# Side-chain requirements at a nanobody interface with a Nocardia protein

The site on the alanine, arginine and proline rich protein from Nocardia posed a mixed chemical problem. Its strands displayed aromatic and small aliphatic side chains among charged ones, so a binder had to cover nonpolar surface without leaving buried charges unpaired.

Target sequence: MSLAVRGACARNAPRSSPTAQGFAEKAVRLVLEVADRRRPVDQLRAVAEPMVLAAIRTMLTQNLVPGSGLGSATLTRVRVTPDDAGAAEVFACYQRGPRTLALAGRVEFAKDRWRLVALRLF

Starting nanobody (VHH) sequence: QLQLVESGGGLVQAGGSLRLSCTASGSTGTMGWFRQGPGKEREFVASISGDGDGTYYADSVKGRFTISRDNAKNTLYLQMNSLKSEDTAVYYCAAVDRRPQWWGIPHWGKGTRVTVSS

All structures and outcomes were computational predictions, and none was checked by experiment. Residues are numbered sequentially along each chain, not by an antibody scheme. Each design introduced mutations into the template, meaning the best binder so far.

## CDR3 and the target's helices

The first design carried Q101Y, at a CDR3 glutamine with no steady target contact. Predicted binding was improved, and the mutation was kept. Tyr101 also lacked a stable partner, but the binder's Trp103 now lay against a target helix, suggesting that the loop had shifted.

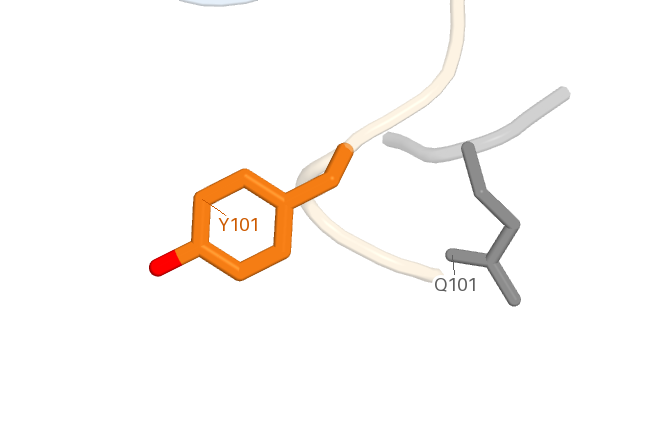
Q101Y is shown with the old side chain gray and the new orange, and no target residue (blue in other close-ups) near enough to draw. Here and below, any dashes link polar atoms that lie close in one sampled model; the text goes by what most predictions agree on, which may be fewer bonds.

V96N and W103I together replaced a valine that grazed target Ala104 and a tryptophan that rested on Met51 and Ala55 while pairing its backbone with Leu119. The design scored far below the template. It could not be placed confidently, which left the cause unresolved.

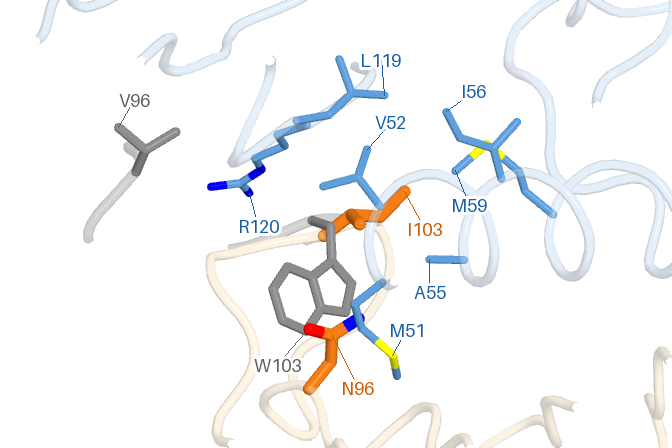
V96N and W103I are shown with target residues including Met51, Ala55 and Leu119.

W103I alone removed the same ring from target Met51 and Ala55. Predicted binding was greatly reduced. Isoleucine reached both residues and Val52, but the Leu119 backbone bond disappeared, and binder Ile105 left target Met59. The smaller, branched side chain probably held the loop differently.

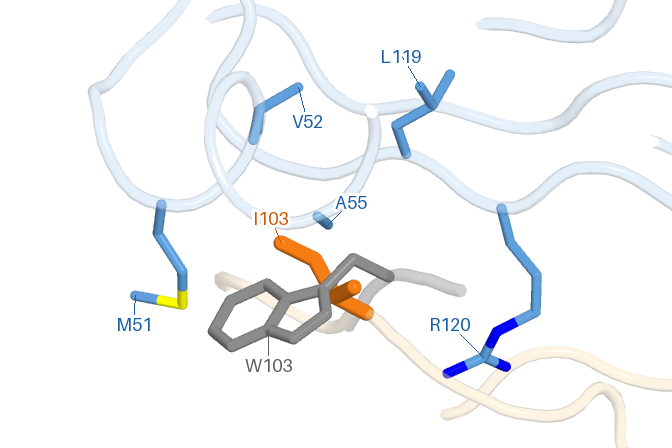
W103I is shown with target Met51, Val52, Ala55 and Leu119.

## CDR1 and the sheet face

T30I replaced a threonine that hydrogen-bonded to target Glu89 and lay against Phe91. This design was far superior by the score and became the template. Ile30 packed against both residues, while binder Gly50 gained a backbone hydrogen bond to Glu89 and binder Tyr56 reached Phe91. Nonpolar coverage apparently outweighed the lost hydroxyl.

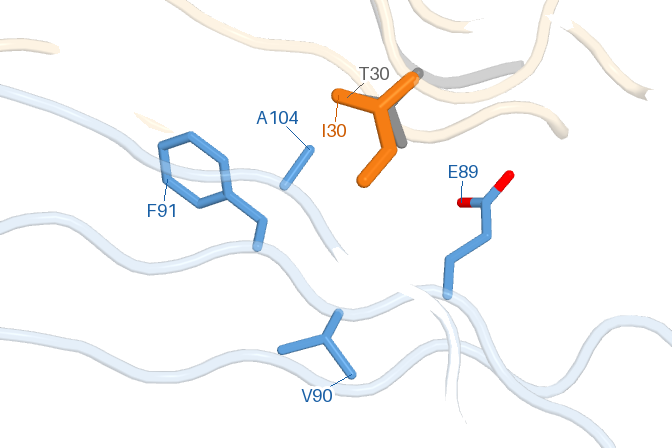
T30I is shown with target Glu89, Val90, Phe91 and Ala104.

## CDR3 and the C-terminal strand

D97E lengthened an aspartate that had no persistent target contact. The result was expected to be a much weaker binder. Glu97 found no partner either, and binder Gly104 lost its backbone bonds to target Leu119 and Leu121, suggesting a displaced loop in this sequence context.

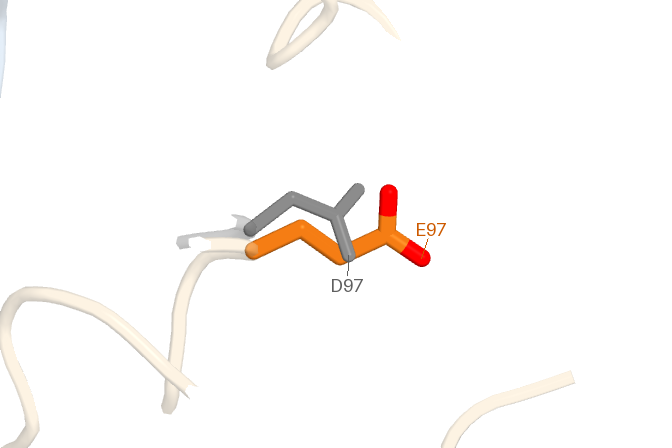
D97E is shown with no target residue within drawing distance.

G104H added a side chain to the glycine whose backbone paired with target Leu119 and Leu121. Predicted binding fell sharply. His104 made no steady contact, and binder Trp102 left target Ala104, Gly105 and Ala118. Close backbone pairing probably left no room for histidine.

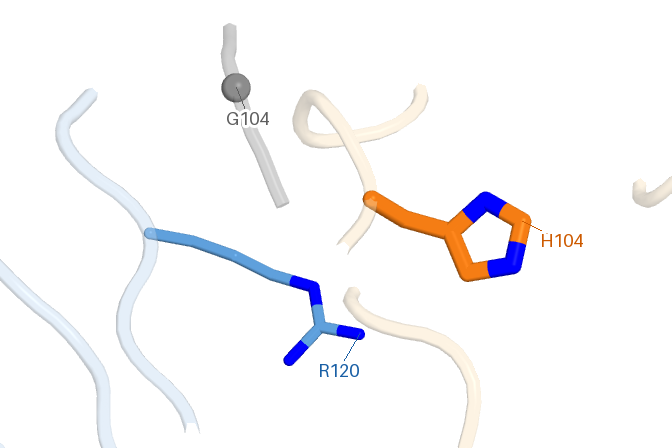
G104H is shown with target Arg120.

## The loops and the charged residues of the sheet

D51S and G54S altered CDR2 residues that only brushed target Thr81 and Arg79, respectively. The pair was inferior by the score. Ser51 remained peripheral and Ser54 hydrogen-bonded to Arg79, but binder Gly104 lost its bond to target Leu121. That distant loss may have outweighed the gain, though neither mutation could be singled out.

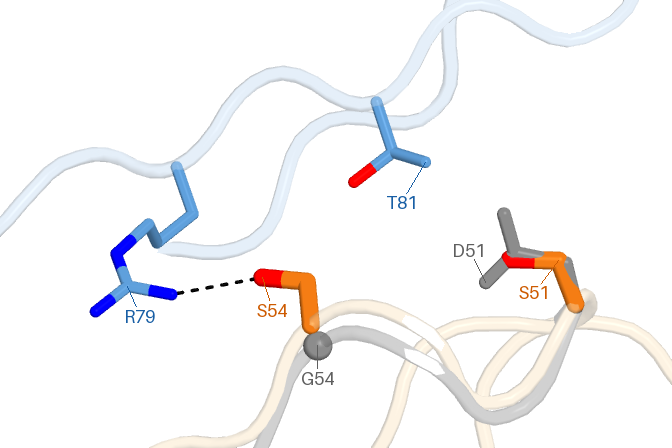
D51S and G54S are shown with target Arg79 and Thr81.

G54S was next combined with D97E, changing the glycine near target Arg79 and the unpartnered aspartate. The design scored above the template, and both mutations were carried forward. Ser54 lightly touched Arg79 and Thr81, Glu97 formed a salt bridge with target Arg120, and binder Ile105 reached target Leu64. Since D97E alone had scored poorly, its value seemed to depend on Ser54, although the contacts did not reveal how.

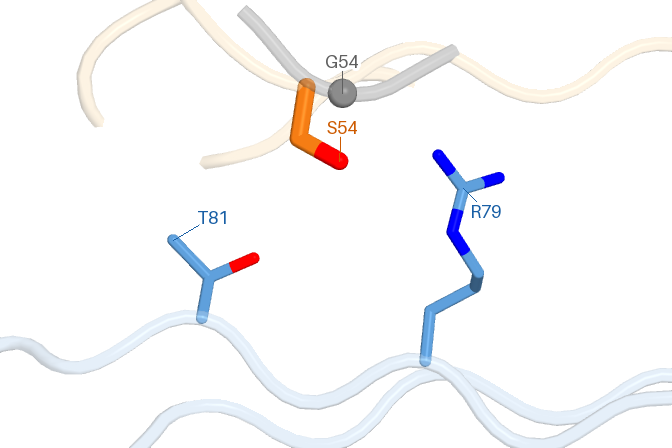
G54S is shown with target Arg79 and Thr81.

I30R introduced a charge where isoleucine had covered target Glu89 and Phe91. A far weaker binder was predicted, and no reliable pose emerged. Despite the nearby glutamate, this position probably suited a compact nonpolar group better than a long, strongly hydrated one.

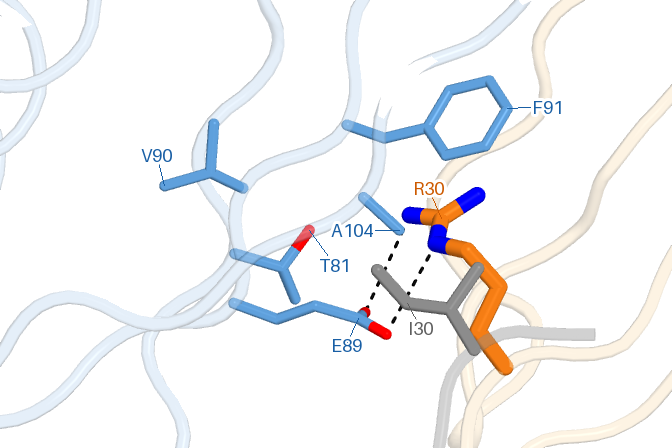
I30R is shown with target residues including Glu89 and Phe91.

G50S modified the glycine whose backbone bonded to target Glu89. Predicted binding was essentially unchanged, so the template stayed. Ser50 added a second hydrogen bond to Glu89, but binder Ala95 and Gly104 lost backbone bonds to target Arg120 and Leu121, respectively. Gains and losses plausibly cancelled.

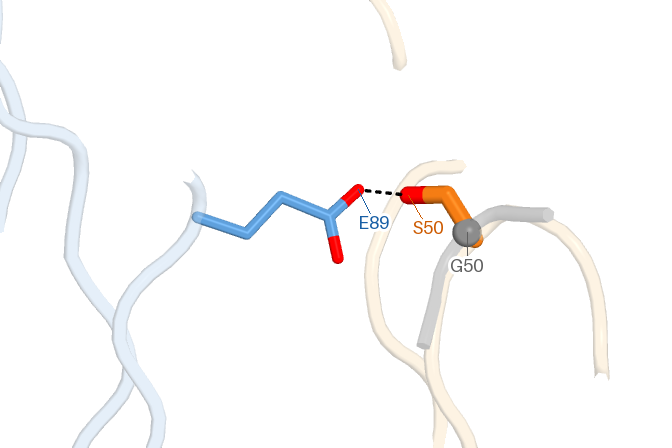
G50S is shown with target Glu89.

P100A and P106E removed two CDR3 prolines, the first lying against target Arg106 and the second against Arg120 and Phe122. The design was far inferior by the score. Ala100 merely skimmed target Val117 and Ala118, Glu106 scarcely reached Arg120, and the binder's Glu97 salt bridge was lost. Either ring, or both, may have supplied rigidity as well as packing.

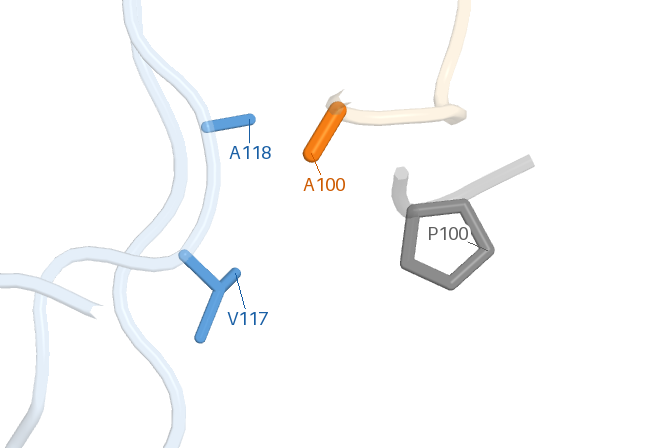
P100A is shown with target Val117 and Ala118.

S49R enlarged a serine that sat against target Thr81. Predicted binding was much reduced, and the binder's position became uncertain. Crowding, or repulsion from target Arg79, was a possible cause.

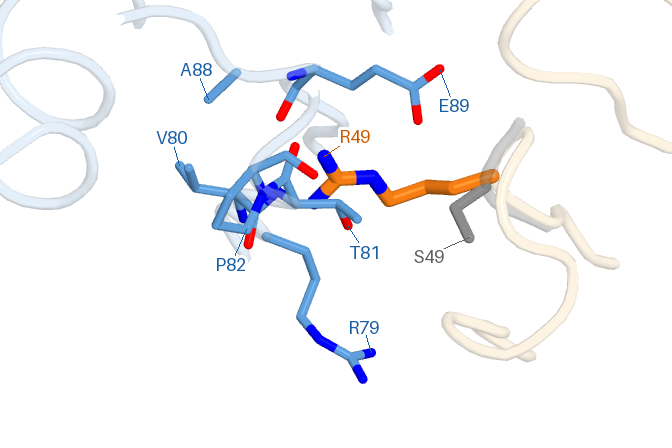
S49R is shown on the template's pose with target Arg79, Thr81 and Glu89.

## CDR2, CDR3 and the surface around Phe91

S47W and W102L were introduced together. Binder Ser47 had touched target Phe91, while Trp102 had covered Ala104, Gly105 and Ala118 through Arg120, with a backbone bond to Leu119. The design scored below the template. Trp47 spread across the sheet from Phe91 to Phe122, but Leu102 had no lasting contact, and binder Trp103 abandoned the helix for the vacated patch. The added packing apparently did not repay this rearrangement.

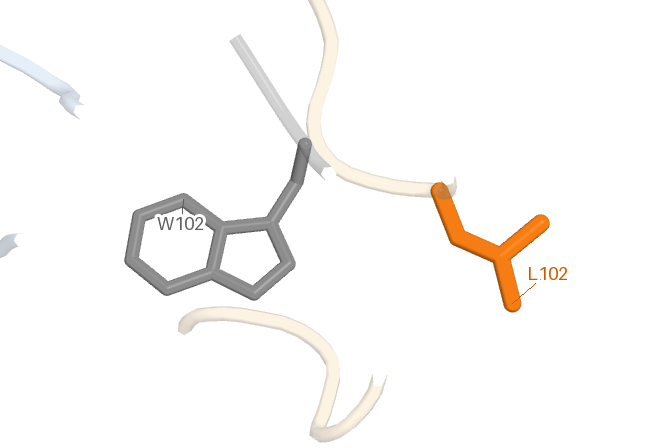
W102L is shown with no target residue near enough to draw.

S47M changed only the serine beside target Phe91. The resulting binder was expected to be weaker. Met47 additionally reached target Phe122, but binder Tyr56 left target Cys93, and binder Ala95 lost its bond to Arg120. Extra bulk here probably unsettled contacts elsewhere.

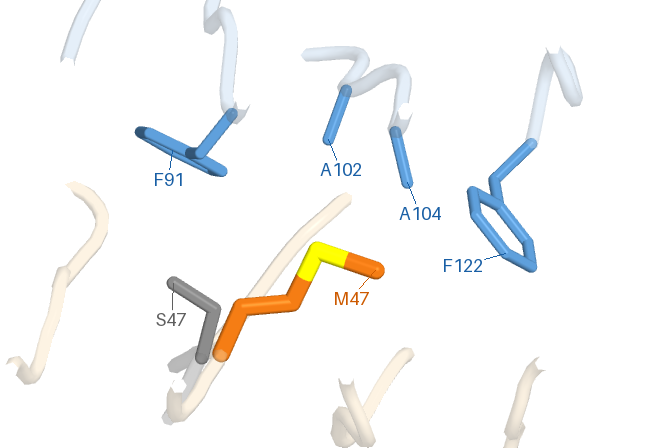
S47M is shown with target Phe91, Ala102, Ala104 and Phe122.

S47V and G104I placed branched side chains at the serine touching target Phe91 and the glycine paired with Leu119 and Leu121. The design fell far below the template by the score and lacked a dependable pose. Disrupted backbone pairing would be consistent with G104H, but the two mutations were not separated.

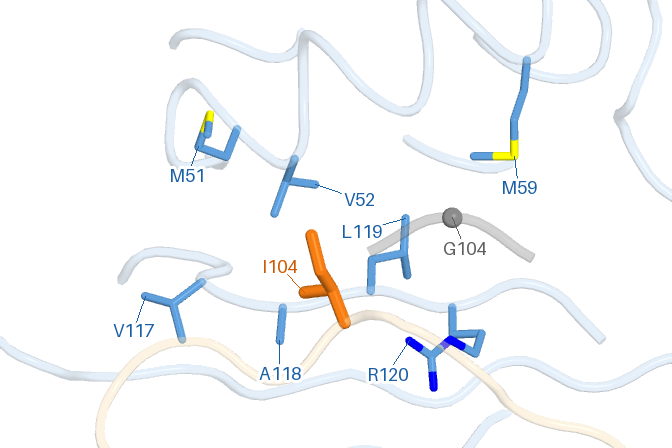
G104I is shown on the template's pose with target residues including Met51, Leu119 and Arg120.

S49D and S54D replaced two serines, one against target Thr81 and the other loosely adjoining Arg79 and Thr81. Predicted binding dropped steeply, and no trustworthy contacts could be assigned. The cost of desolvating carboxylates, or repulsion from target Glu89, may have exceeded any attraction to Arg79.

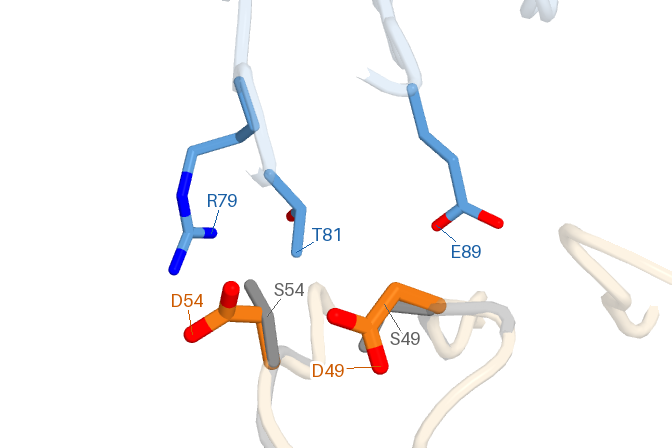
S49D and S54D are shown on the template's pose with target Arg79, Thr81 and Glu89.

## The whole interface

The best design combined T30I, G54S, D97E and Q101Y. It scored far above the starting nanobody, and its interface was predicted with confidence.

Final sequence: QLQLVESGGGLVQAGGSLRLSCTASGSTGIMGWFRQGPGKEREFVASISGDGDSTYYADSVKGRFTISRDNAKNTLYLQMNSLKSEDTAVYYCAAVERRPYWWGIPHWGKGTRVTVSS

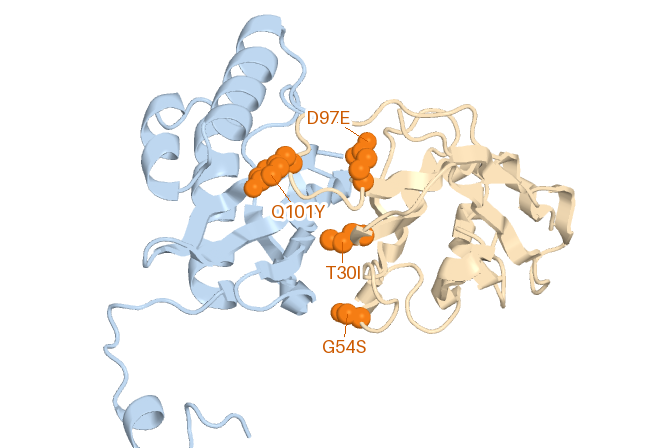
The final complex is shown with the target pale blue, the binder pale orange and the mutated side chains as orange spheres.

The predictions favored nonpolar coverage of the target's sheet. Binder Ile30, Phe44 and Tyr56 surrounded target Phe91, while binder Phe34, Pro106 and Trp108 met target Phe122. In CDR3, the preferred arrangement placed Trp102 on the strands, Trp103 on the helix, and a glycine at 104 pairing with the backbone of target Leu119 and Leu121. Binder Glu41 and Glu97 formed salt bridges with target Arg99 and Arg120, respectively, although Glu97 was favored only alongside Ser54. Tyrosine was preferred to glutamine at 101.

The predictions disfavored arginine at binder position 30, bulk at 47 and 104, charge at 49, and joint removal of the CDR3 prolines. New side-chain contacts generally brought no predicted benefit when CDR3 lost backbone bonds to the target's C-terminal strand.